Researcher: The target is an HTH arsR-type domain-containing protein from Planococcaceae: MDYIALEQYLKGIGDQNRLRILTYLMHESLCVCELTELLDMTQPAISQHMRKLKTADIVSEEKRGRWTIWSLNVRHPQYPVLIHLLSLLPAPARTVEDLIIEGKKVMCEE

The starting design is a 77-residue minibinder: HPKSFDDLSEEEKKILKEKLKELEELKEESKDDPEAYDFMYQSVALFQYAVDSGNLERALRLFPQFTKGYKKLIAEQ

How does it sit?

Modeller: All structures and outcomes here are predictions, with no binding measurements behind them. The binder's second and third helices cover a helical stretch of the target from Tyr79 to Leu88. Binder Phe39, Leu46, Leu62 and Phe66 surround a hydrophobic patch at target Pro80 and Ile83, while binder Glu35 forms a salt bridge with Arg75 in a target loop.

Researcher: What does the binder mutant Gln42Ala/Glu76Leu do?

Modeller: It ties with the start in silico and is set aside. Ala42 still touches target Pro80 but loses glutamine's hydrogen bond to the Pro77 backbone. Leu76 rests against target Arg75, which glutamate only grazes. The effects may cancel, or both may be small.

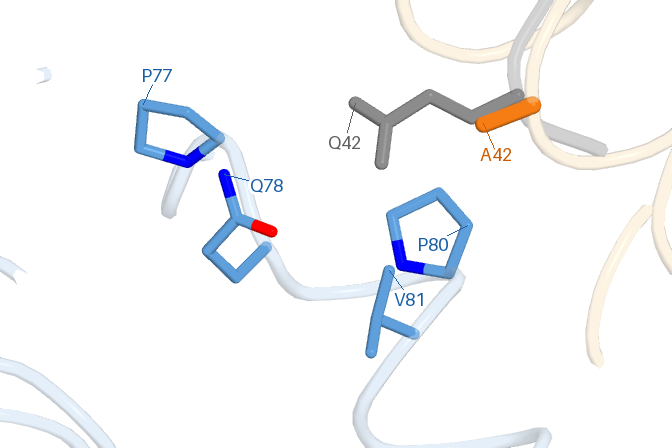
Gln42Ala near target Pro77 and Pro80, with the old side chain gray, the new one orange and target residues blue. These views use one predicted model apiece and draw its polar contacts as dashes; only those that persist from model to model count as bonds in the text.

Researcher: And Gln42Phe/Gly69Phe?

Modeller: By the model, it is far less likely to bind. No reliable pose emerges. Gly69 lies near target Val74 and Tyr79, so a ring might crowd them, but either mutation could be responsible.

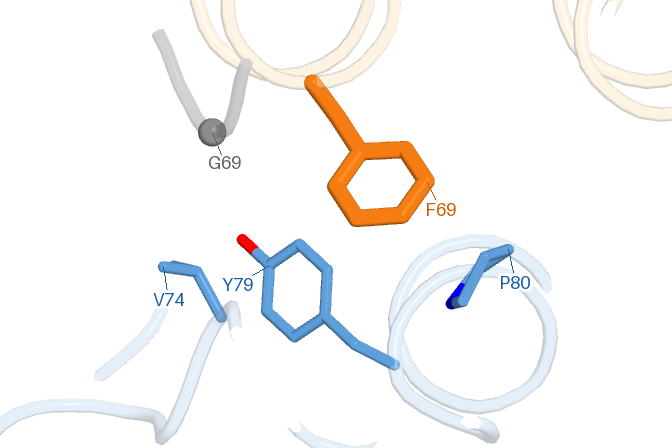
Gly69Phe beside target Val74, Tyr79 and Pro80.

Researcher: What about Phe66Tyr?

Modeller: It outperforms the start in silico and becomes the incumbent. The ring stays against target Pro80 and Ile83, and its new hydroxyl hydrogen-bonds to the Pro80 backbone, plausibly anchoring that packing. Binder Arg58 also gains a bond to the target's His84 backbone.

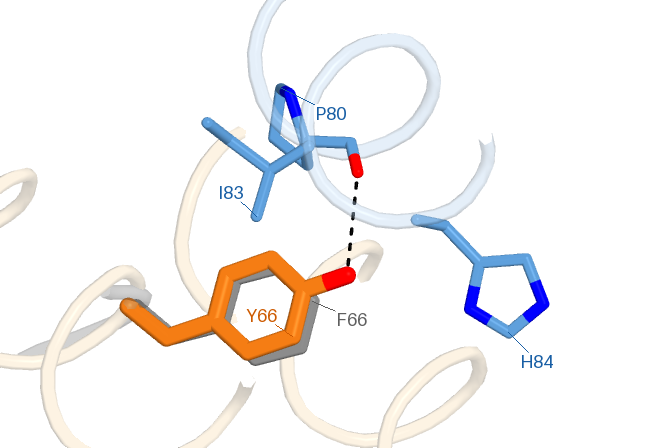
Phe66Tyr beside target Pro80, Ile83 and His84.

Researcher: With Tyr66 kept, how does Phe39Met/Leu62Thr fare?

Modeller: It underperforms in silico. Met39 only brushes target Tyr79 and Pro80, where phenylalanine lies snugly, and the shorter Thr62 keeps target Ile83 but loses Ser87. Tyr66's hydrogen bond disappears too, and new contacts elsewhere apparently cannot compensate.

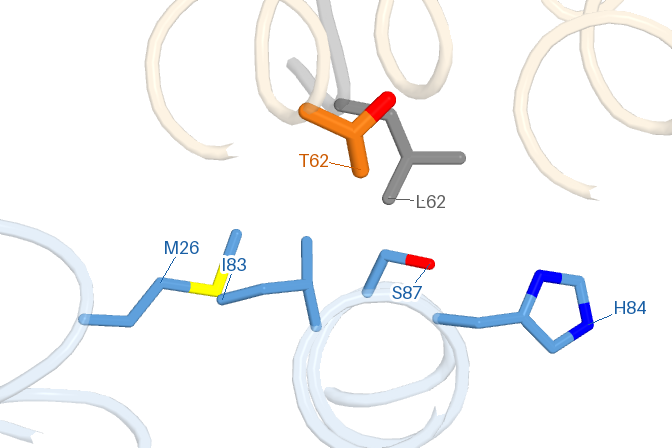
Leu62Thr near target Ile83 and Ser87.

Researcher: Gln42Ile/Tyr66Lys?

Modeller: Binding is much less likely by the model, which cannot place this mutant reliably. Isoleucine cannot supply Gln42's side-chain hydrogen bond, and lysine would bring a charge to the target's hydrophobic Pro80 and Ile83. Either might hurt.

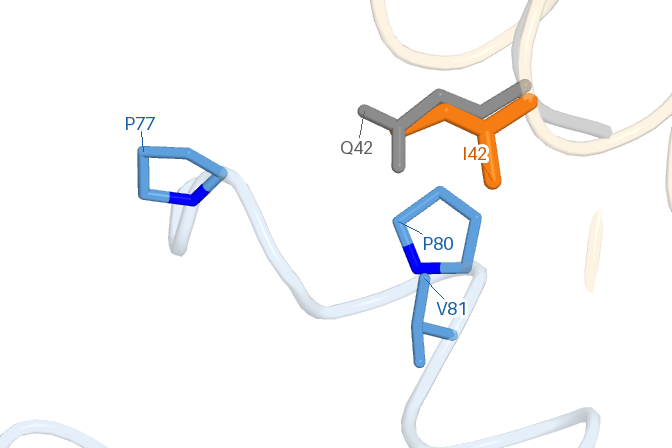
Gln42Ile laid onto the earlier design's pose, near target Pro77, Pro80 and Val81.

Researcher: What happens with Leu46Phe/Arg58Gln?

Modeller: It comes out about level in silico, so the incumbent stays. Phe46 covers target Pro80, Val81 and His84, as leucine does. Gln58 keeps a hydrogen bond to target Ser87 but lacks arginine's contacts with His84 and Leu88.

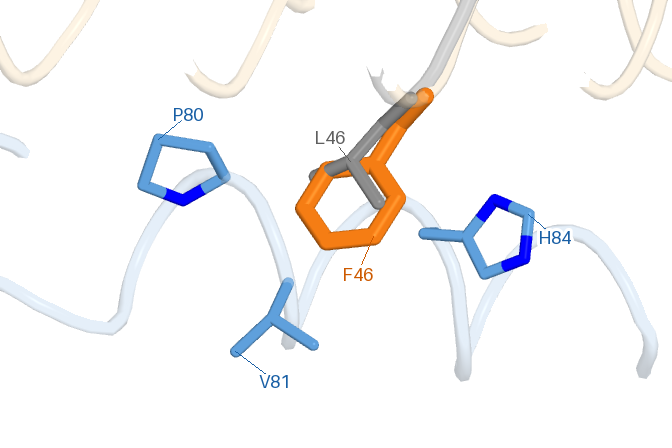
Leu46Phe beside target Pro80, Val81 and His84.

Researcher: And Leu46Phe/Gln65Val?

Modeller: This mutant outperforms the incumbent in silico, and both mutations carry forward. Phe46 keeps leucine's partners, Val65 keeps glutamine's contacts with target Met26 and Ile83, and Tyr66 adds a bond to the target's His84 backbone. A broader ring and a nonpolar valine may suit these largely hydrophobic surfaces, though neither is tested alone.

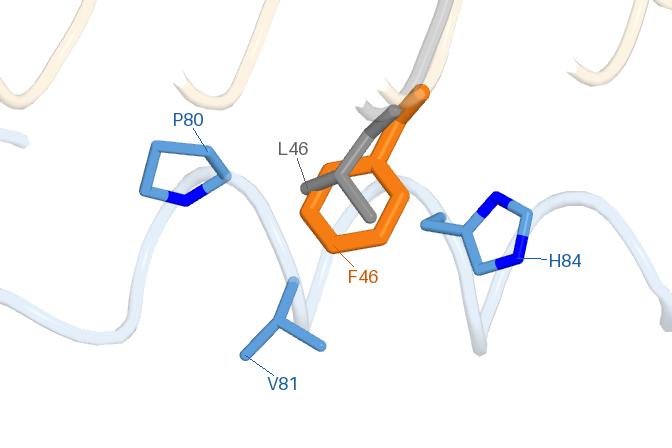
Leu46Phe with target Pro80, Val81 and His84.

Researcher: What does Ile15Glu do?

Modeller: It makes binding less likely, by the model. Neither residue steadily touches the target, so contacts don't explain this. A charge in the first helix might unsettle the binder's own fold.

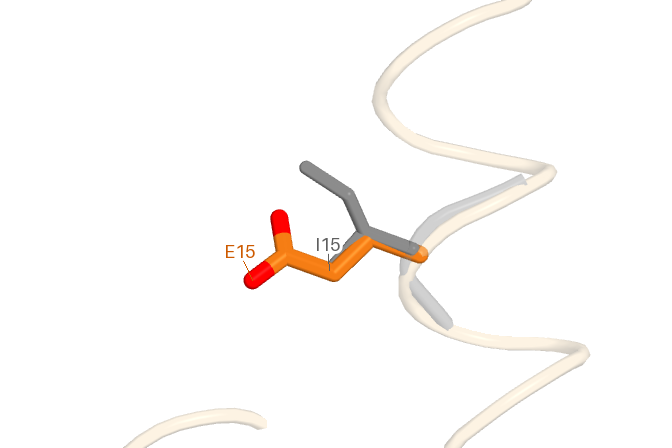
Ile15Glu, with no target residue close enough to draw.

Researcher: Arg58Ser/Tyr66Val?

Modeller: That pair underperforms in silico. Ser58 bonds to target Ser87 but loses His84 and Leu88. Val66 hardly reaches target Ile83 and lacks tyrosine's bonds to the backbone. Both replacements seem too short.

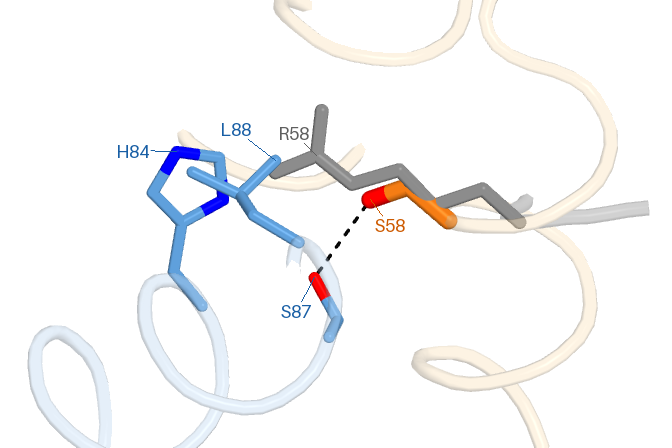
Arg58Ser beside target His84, Ser87 and Leu88.

Researcher: How about Gln42Phe/Arg58Tyr?

Modeller: It underperforms badly in silico, with no trustworthy pose. Rigid rings replace flexible side chains that hydrogen-bond to target Pro77, His84 and Ser87, so poor fit is plausible.

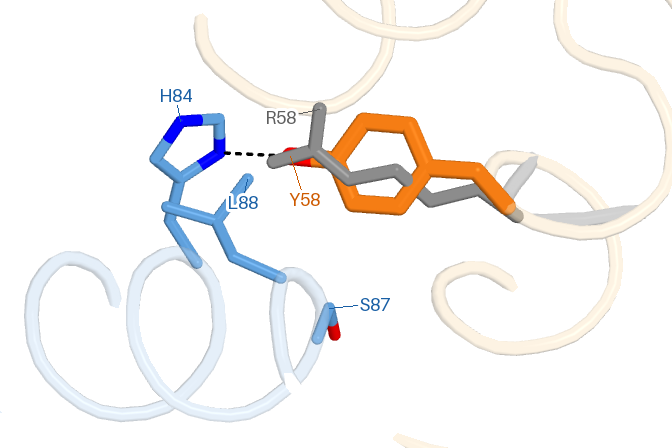
Arg58Tyr near target His84, Ser87 and Leu88.

Researcher: Glu35Trp/Phe46Leu?

Modeller: The model finds it far less likely to bind. Trp35 lies against target Arg75 but cannot form glutamate's salt bridge. Leu46 keeps phenylalanine's neighbours, yet Tyr66 loses its bond to target His84. Either loss could matter.

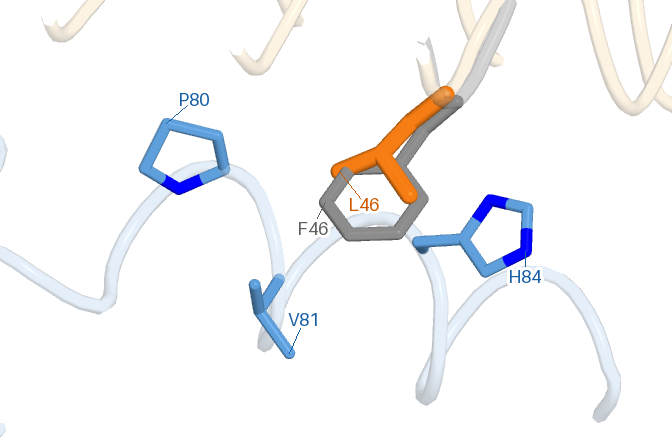
Phe46Leu beside target Pro80, Val81 and His84.

Researcher: And Arg61Ser alone?

Modeller: In silico it greatly underperforms the incumbent. Arginine leans on target His27 and bonds to the Ser87 backbone, whereas serine merely grazes His27, suggesting that reach matters here. Binder Gln42 also loses its bond to target Pro77.

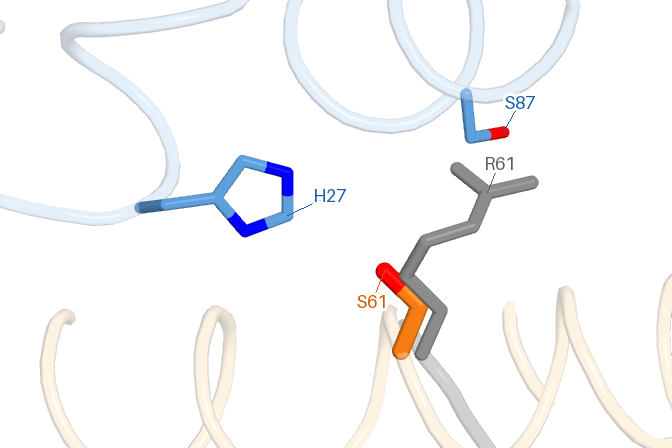
Arg61Ser near target His27 and Ser87.

Researcher: What of Arg58His/Tyr66Phe?

Modeller: It is much less likely to bind, by the model, and its placement is uncertain. Histidine is shorter than arginine and phenylalanine lacks the hydroxyl, so hydrogen bonds to target Pro80 and His84 probably suffer.

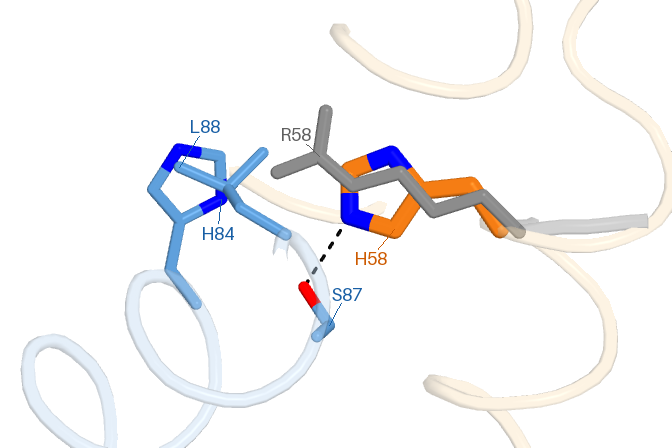
Arg58His near target His84, Ser87 and Leu88.

Researcher: Glu35Leu/Tyr66Phe?

Modeller: It underperforms by a wide margin in silico. Leu35 gives up the salt bridge to target Arg75. Phe66 retains the ring's packing but not the bonds to the target's Pro80 and His84 backbone. Nonpolar contact alone seems a poor substitute, though the two effects cannot be separated.

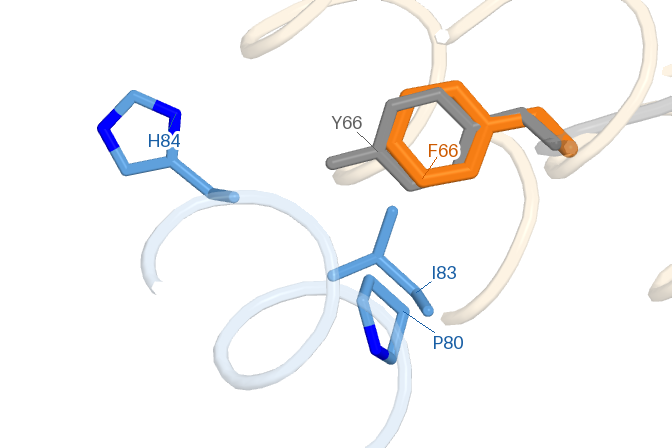
Tyr66Phe beside target Pro80, Ile83 and His84.

Researcher: How does Asp52Asn/Leu73Phe do?

Modeller: It roughly matches the incumbent in silico and is not kept. Position 52 has no lasting target contact either way. Phe73, like leucine, meets target Val74 and Arg75, and its backbone adds a bond to Arg75. Elsewhere, Gln42's bond to target Pro77 and Leu62's contact with target Ile83 vanish.

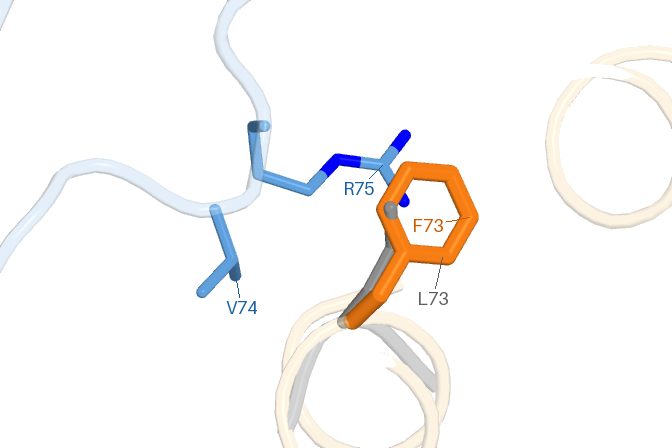
Leu73Phe beside target Val74 and Arg75.

Researcher: Phe46Leu/Glu76Arg?

Modeller: By the model, binding becomes far less likely. Arg76, like glutamate, only skims target Arg75, but may now repel it. Leu46 keeps the same partners, yet again Tyr66 loses its bond to target His84, suggesting that Phe46 helps position the tyrosine.

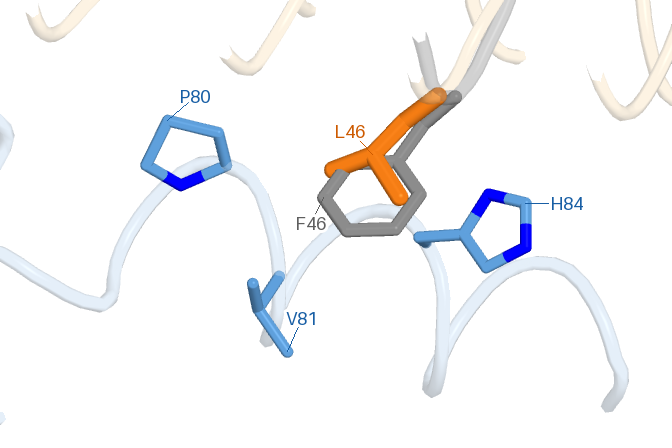
Phe46Leu with target Pro80, Val81 and His84.

Researcher: And Arg61Leu/Glu76Met?

Modeller: It far outperforms the incumbent in silico and replaces it. Leu61 stays against target His27 without arginine's bond to Ser87, and Met76 settles onto target Arg75, which glutamate hardly reaches. Binder Arg58 trades its hydrogen bonds for packing against target Ser87. Given the serine result, covering His27 may matter more at position 61 than hydrogen bonding, although neither mutation can take sole credit.

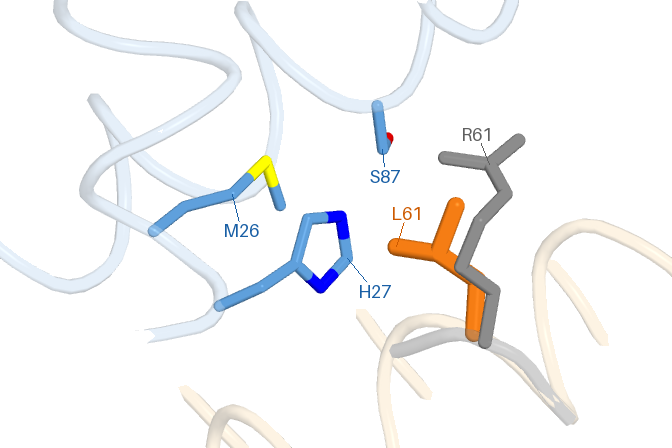
Arg61Leu near target Met26, His27 and Ser87.

Researcher: Which design is best overall?

Modeller: That one, carrying Leu46Phe/Arg61Leu/Gln65Val/Phe66Tyr/Glu76Met. It has a confidently predicted interface and is far more likely to bind than the start, by the model: HPKSFDDLSEEEKKILKEKLKELEELKEESKDDPEAYDFMYQSVAFFQYAVDSGNLERALLLFPVYTKGYKKLIAMQ

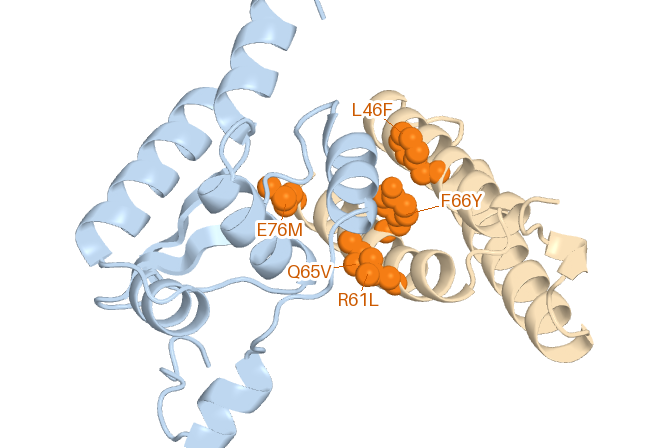
The final complex, with the target pale blue, the binder pale orange and side chains that differ from the start as orange spheres.

Researcher: What does this target want from a binder?

Modeller: The predictions favor hydrophobic cover around target Pro80 and Ile83, from binder Phe39, Phe46, Leu62 and Val65. They favor tyrosine at 66, whose ring packs there while its hydroxyl reaches the target backbone, the only gain traced to a single mutation. At the edges, they favor Glu35 pairing with target Arg75, Met76 lying against that arginine, Leu61 on target His27, and keeping the long, flexible Gln42 and Arg58.

They disfavor serine at binder position 61 and glutamate at 15. Evidence from paired mutations also argues against bulky hydrophobic residues at 42, losing the ring or hydroxyl at 66, returning to leucine at 46, and removing the negative charge at 35.